Editing a minibinder against a putative nickel-responsive regulator

The target was a putative nickel-responsive regulator from bacteria, possibly a single domain of it.

Target sequence: MSDLVRLSLSIERPLYEQLERLAAHGEFANRSEFVRGMIRDRLVHEAWQGDGEALATITLVYDHHQSQLTERLVELQHSHHSAVLAATHVHLDEHLCAEMIMVRGAPGEIRHLADHMRQQKGVHHLALSMTHSRPLDPASARSGRRSRAVRHRKHRH

Starting binder: GDDDDEDELSEEELEEDAELIMELMRIQARNFAEIFEKYLPDDDDDDDGEPKPIEVKISVSLEDLIVSMSISFKRGGKSVSEKMEVDVKKLQ

This is the structural model for those sequences.
Amino acid sequence: MSDLVRLSLSIERPLYEQLERLAAHGEFANRSEFVRGMIRDRLVHEAWQGDGEALATITLVYDHHQSQLTERLVELQHSHHSAVLAATHVHLDEHLCAEMIMVRGAPGEIRHLADHMRQQKGVHHLALSMTHSRPLDPASARSGRRSRAVRHRKHRH
Amino acid sequence: GDDDDEDELSEEELEEDAELIMELMRIQARNFAEIFEKYLPDDDDDDDGEPKPIEVKISVSLEDLIVSMSISFKRGGKSVSEKMEVDVKKLQ
Repeated sequence: MSDLVRLSLSIERPLYEQLERLAAHGEFANRSEFVRGMIRDRLVHEAWQGDGEALATITLVYDHHQSQLTERLVELQHSHHSAVLAATHVHLDEHLCAEMIMVRGAPGEIRHLADHMRQQKGVHHLALSMTHSRPLDPASARSGRRSRAVRHRKHRH
Repeated sequence: GDDDDEDELSEEELEEDAELIMELMRIQARNFAEIFEKYLPDDDDDDDGEPKPIEVKISVSLEDLIVSMSISFKRGGKSVSEKMEVDVKKLQ
């Protein structure tokens, strides 16, 4: 649908040159796509201050020969409150594997998951990319899903 | 449509969620290309003098509110293929 808005910006020339370089290297079709990506990333960052949920991808490279690493990575995914929506695993060579995980959850929990995975011995690279999902609406009818967080707070004294 | 009366996601909301997932999968595709370039360097040519090209094919599609990504790699005579699927209706 054509609900796009035209925007004019004034930015310093050195910054503009970096924008052009980043947009070209990122294989974006055009400058507008790159800027929209940055706006979405900022929206995800803003949602981190609330109880909202985010969609994110975690992409990591790890050494398959590291004993118990694969098991630990699975345990981390299972033990966090983030919902793993999909994952795929690719062998890069005899030593390295790449794994791509799409998750939904609170940004802080997703960040903790990514940090824990990055700390495992044998993980050589980890990229976390978050974007916003729909803001949580307390009045919404997400009744079946939201009850997990409420049950968790019963543990106080 | 007027058939979203049961508090389920509207068609517009499902379309927005599908676009978010497709955008994330495009970001994953880019991350994969970076990973392949960085972690599969052309050092295979240390003794034969010919770096083996790495072909990466990534397809992202949407069908029946399921976003699918297929990834295949080719290097030398070897290929690897993997798939990832996300059901947009399960973003709860």

All structures and outcomes described here were computed with a structural model and have not been verified by measurement.

Round 1 tested Q28R in the binder's first helix, where glutamine lay against the target's T57 and M100. The variant's predicted affinity was far lower than that of the starting design, and the replacement was dropped. The model could no longer place the binder reliably on the target. A long, charged side chain probably could not be accommodated against these uncharged strand residues.

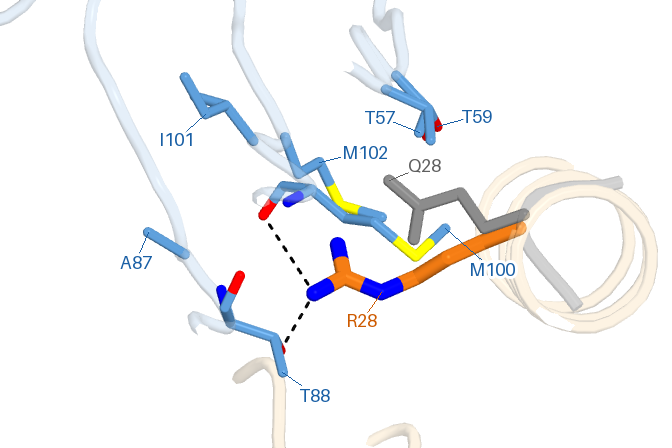
Q28R near target residues T57, T59, M100 and M102, with the old side chain in gray, the new one in orange and the target's residues in blue. These views use one predicted model apiece and draw its polar contacts as dashes; the description keeps to bonds found in a majority of the models.

Round 2 combined D17Y in the helix with K90R in the binder's C-terminal loop. D17 had formed a salt bridge with the target's R134, while K90 only grazed its L85. Per the model, the pair probably enhanced recognition of the target, and both were kept. Y17 gave up the salt bridge and rested on the target's L55, and R90 made no lasting contact. The binder's L20 also reached L55, while its L91 moved from L55 to the target's R104. Covering that leucine with nonpolar groups may have been worth more than the salt bridge, although neither replacement was tested alone.

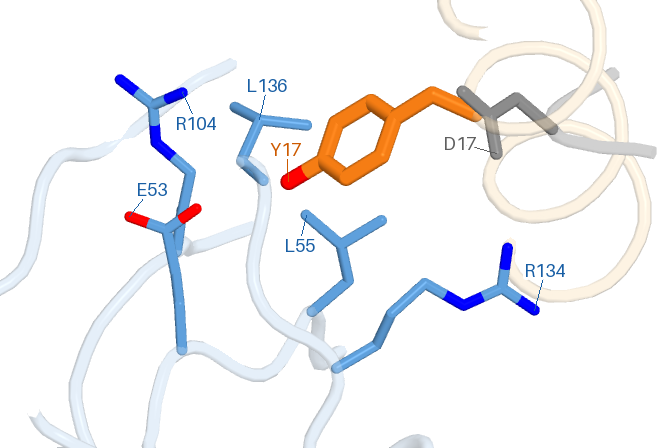
D17Y with target residues E53, L55, R104 and R134.

Round 3 made E82A in the binder's third strand. The glutamate had hydrogen-bonded to the target's T88 and leaned on its V90. Introducing E82A increased the predicted affinity, and it was carried forward. Alanine only brushed the target's V90 and M100. Nearby, the binder's L40 gained contact with target L92, and its F36 left V90. Holding a carboxylate away from water beside nonpolar residues had probably cost more than the hydrogen bond repaid.

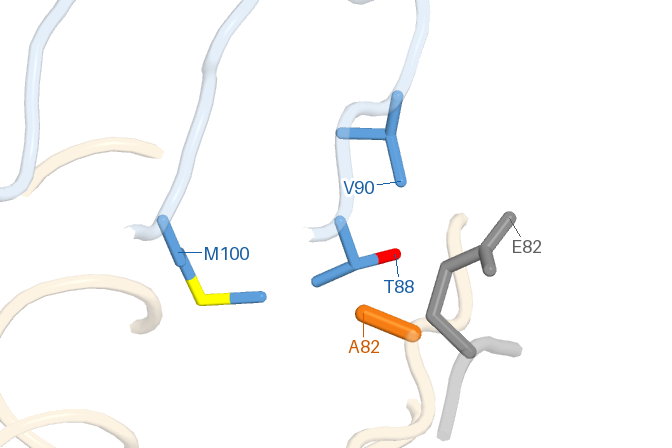
E82A with target residues T88, V90 and M100, the old binder overlaid on the new pose.

Round 4 tried F32M in the helix, where the ring had sat against the target's V90, A98 and M100. Seemingly, this variant's modelled affinity was higher than that of the best design so far, so it took over that role. Methionine retained A98 and M100 and touched T59 in place of V90, while the binder's V80 also lost contact with V90. A flexible nonpolar chain may have followed the surface of the target's strands more easily than a rigid ring.

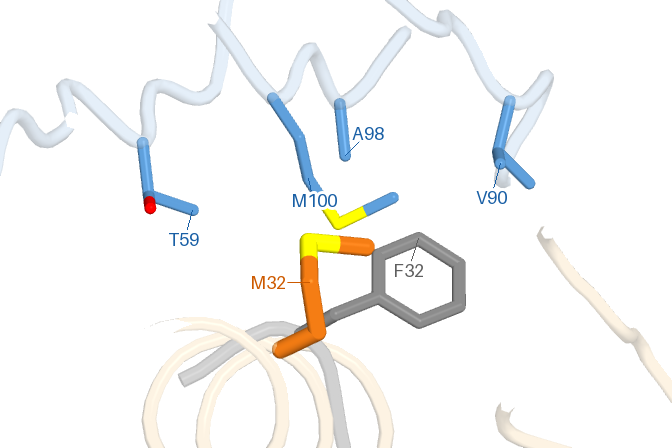
F32M with target residues T59, V90, A98 and M100.

Round 5 paired E6D, in the binder's N-terminal loop, with I35R in the helix. E6 had no regular partner on the target, whereas I35 nestled against its T59, V61 and H125. Per the model, the pair probably impaired recognition severely, and both were discarded. D6 stayed free, and R35 made only glancing contact with the target's H125 and A127. The binder moved, with its F36 taking over the patch that I35 had covered and both F36 and L40 leaving target L92. Putting a charge into a hydrophobic contact was the likelier cause, though the two replacements were not separated.

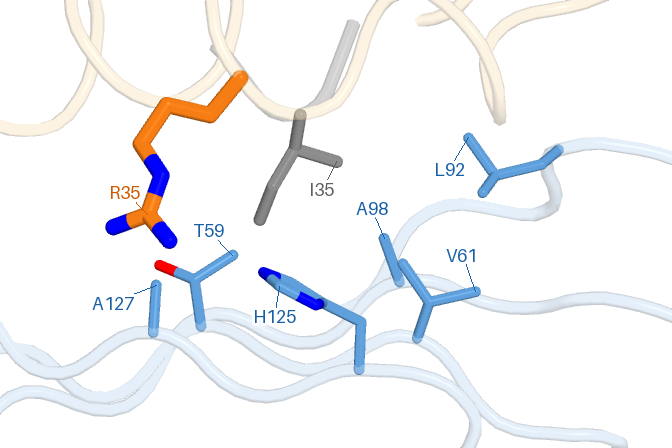
I35R with target residues T59, V61, H125 and A127.

Round 6 made D44N in a binder loop, at a residue that did not consistently touch the target. Introducing D44N left the predicted affinity about the same, and it was not kept. The binder sat somewhat differently, but asparagine found no partner either, which suggested that this charge mattered little to the interface.

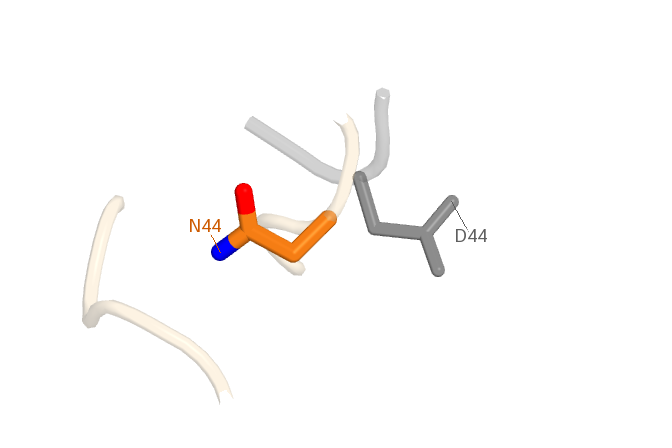
D44N with the old binder overlaid on the new pose and no target residue near enough to draw.

Round 7 combined L24Q in the helix with A82Y in the third strand. L24 had lain across the target's L55, A56, T57 and T131, and A82 had lightly touched its T88, V90 and M100. The variant's computed affinity appeared lower than that of the best design so far, and neither replacement was retained. Q24 still met L55 and T131 and formed a hydrogen bond to the backbone of T57. Y82 pressed against T88, V90 and M100, while the binder's M69 lost its contact with M100. A polar amide in a leucine's place, crowding by the tyrosine, or both could have outweighed the new contacts.

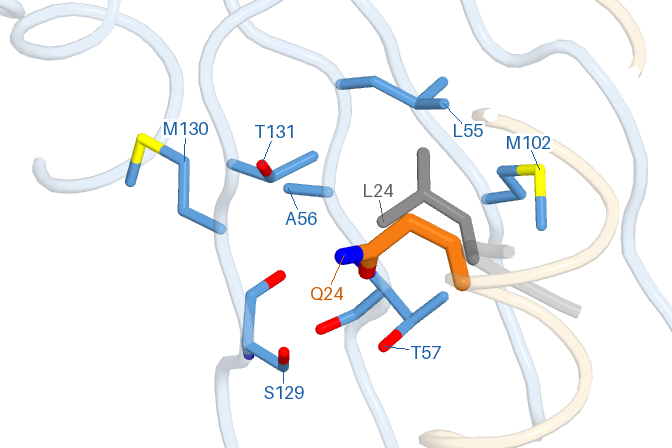
L24Q with target residues L55, A56, T57 and T131.

Round 8 tested E13L in the helix, where the glutamate had no persistent contact with the target. Per the model, E13L probably left recognition about as it was, and it was set aside. The binder repositioned, bringing L13 against the target's A47, Y17 against its V44 and W48, and Q92 against W48. These added contacts at the edge of the site did not explain the lack of change.

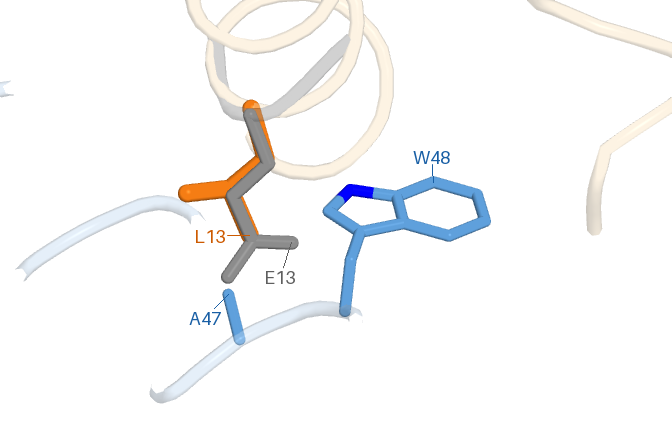
E13L with target residues A47 and W48, the old binder overlaid on the new pose.

Round 9 made N31D in the helix, at an asparagine that rested on the target's T59. Introducing N31D left the expected affinity essentially unchanged, so N31 stayed. Aspartate kept the T59 contact, the binder's Y17 formed a hydrogen bond to target E53, and its L20 touched L55. The similar size of the two side chains, perhaps with some access to water, may have made the charge tolerable.

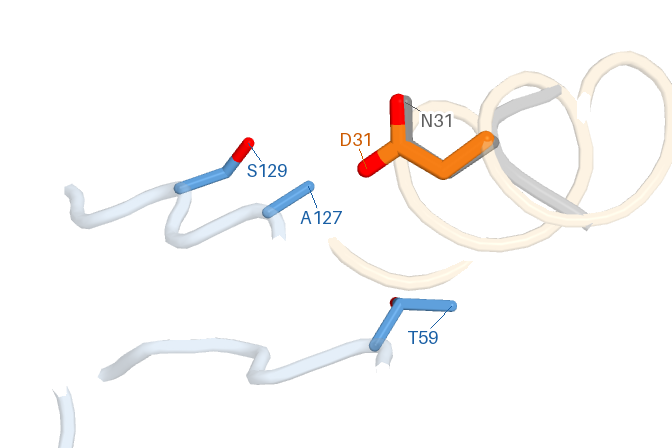
N31D with target residues T59, A127 and S129, the old binder overlaid on the new pose.

Round 10 tried A33L, at a helix position with no stable contact with the target. The variant's predicted affinity was higher than that of the best design so far, and the replacement was adopted. Leucine did not engage the target either, but other binder residues adjusted: L20 met the target's L55, L24 replaced I21 on its M102, and I35 replaced F36 on its L92. The benefit was presumably indirect, perhaps through packing within the binder that seated the helix better, but the contacts alone did not establish this.

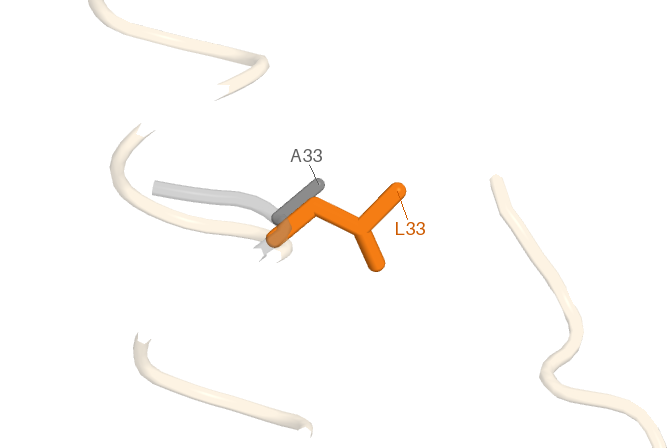
A33L, with no target residue near enough to draw.

Round 11 shortened a helix side chain with I21V. The isoleucine had rested against the target's L55. Per the model, I21V probably left recognition intact, and it was not carried forward. Valine only skimmed the target's L55 and M102, and the binder's Q28 gained a hydrogen bond to target T57 as L24 lost touch with that residue. With Y17, L20 and L24 also around L55, the missing methyl group may have been dispensable.

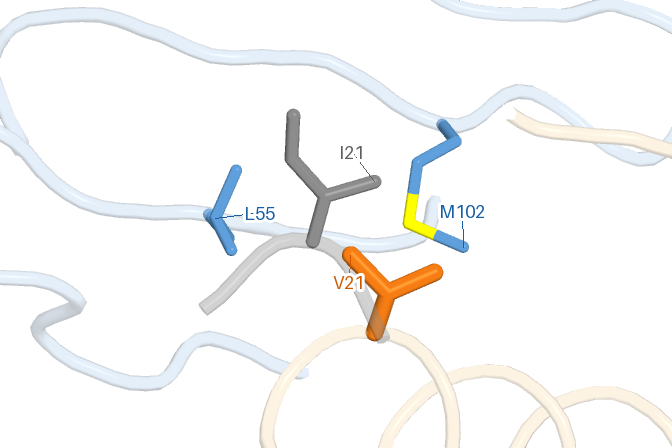
I21V with target residues L55 and M102.

Round 12 paired G1S at the binder's N-terminus with K78Q in its third strand, neither position being in regular contact with the target. Introducing both left the predicted affinity about the same, and neither was kept. The new residues also stayed clear of the target, which probably explained the small effect.

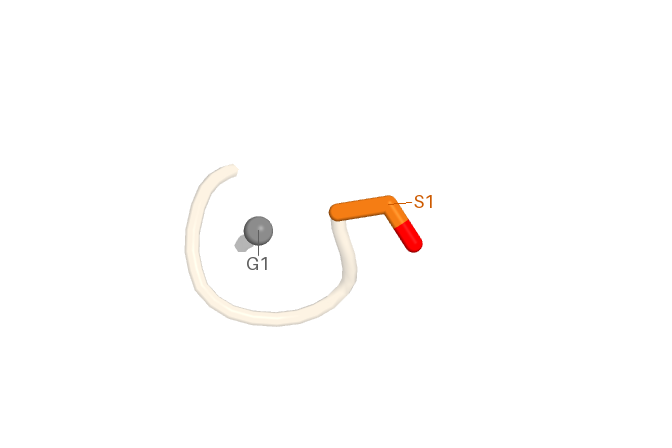
G1S, with no target residue near enough to draw.

Round 13 combined E8Q in the N-terminal loop with K83P in the third strand. E8 had no fixed partner, while the backbone of K83 hydrogen-bonded to the target's T88. Seemingly, the variant's modelled affinity was lower than that of the best design so far, and both replacements were dropped. Q8 remained unengaged and P83 preserved the hydrogen bond. In the helix, Q28 gained a hydrogen bond to target T57 and L24 lost contact with it. These contacts did not account for the decline. Proline lacks an amide hydrogen and restricts the backbone, so it may have strained the strand, though its effect was not isolated.

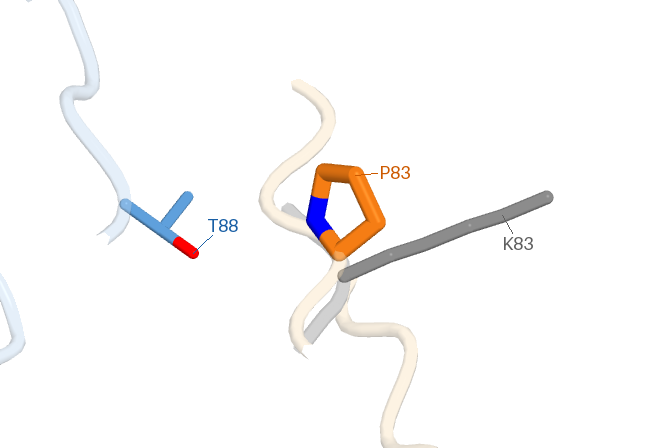
K83P with target residue T88.

Round 14 tested V80L in the third strand, where valine touched the target's V90. Per the model, V80L probably impaired recognition, so valine was retained. Leucine still touched V90, but the binder settled in a different position, and its F36 met target L92. The longer side chain may have nudged the binder out of its preferred fit, and leucine is also generally less suited to strands than valine.

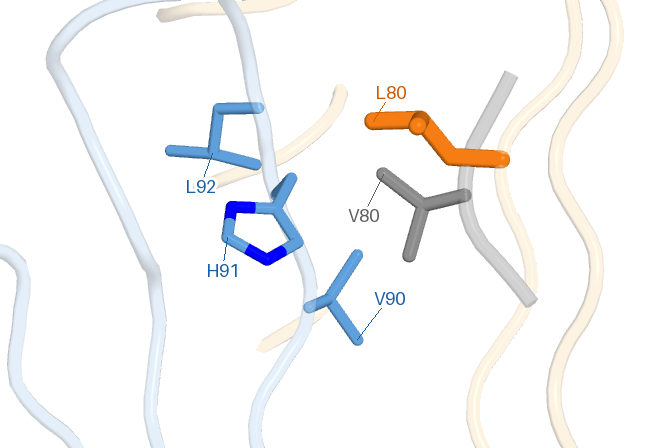
V80L with target residues V90, H91 and L92.

Round 15 made E6L in the N-terminal loop, where the glutamate had no lasting contact with the target. Introducing E6L left the computed affinity roughly unchanged, and it was not adopted. Leucine found no target surface to cover, so it presumably had little to add.

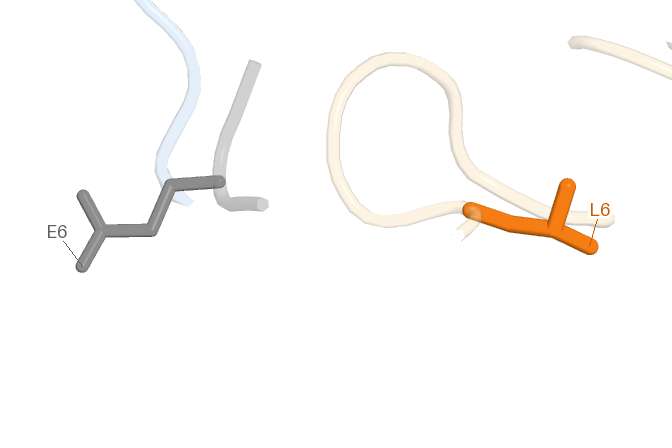
E6L with the old binder overlaid on the new pose and no target residue near enough to draw.

The best design overall came from round 10 and carried D17Y, F32M, A33L, E82A and K90R. It was predicted to bind far better than the starting design, and the model was confident in its interface.

Final binder: GDDDDEDELSEEELEEYAELIMELMRIQARNMLEIFEKYLPDDDDDDDGEPKPIEVKISVSLEDLIVSMSISFKRGGKSVSAKMEVDVKRLQ

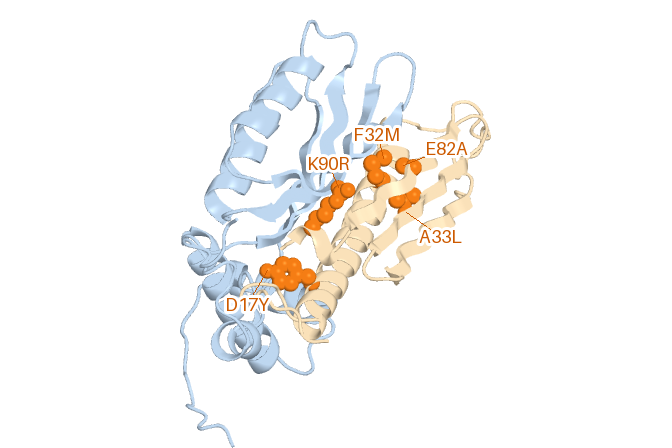
The final complex, with the target in pale blue, the binder in pale orange and the side chains that differ from the start as orange spheres.

The predictions favored a binder that covered the target's strands with mostly nonpolar side chains of well-matched size. Along the binder's helix, Y17, L20, I21 and L24 gathered around target L55, and valine was tolerated at 21. Uncharged Q28 lay against target T57 and M100, and position 32 did better with methionine than phenylalanine over T59, A98 and M100. Position 31 accepted asparagine or aspartate. Farther along, the binder's I35, Y39 and L40 covered the patch formed by target V61, L92, L96, H124 and H125. Leucine was preferred to alanine at binder position 33 despite making no direct contact.

From the binder's strands, M69, I71 and M84 converged on target M100, the backbone of K83 bonded to T88, and L91 in the following loop met L85 and R104. The model preferred compact side chains on the third strand, with valine at 80 and alanine at 82.

The changes it disfavored were arginine at 28, leucine at 80 and a return to glutamate at 82. Arginine at 35, glutamine at 24, tyrosine at 82 and proline at 83 were also suspect, although each was tested only alongside another replacement. The changes confined to free loop positions or the rim of the site made little predicted difference, and added contacts alone were no guarantee of a better design.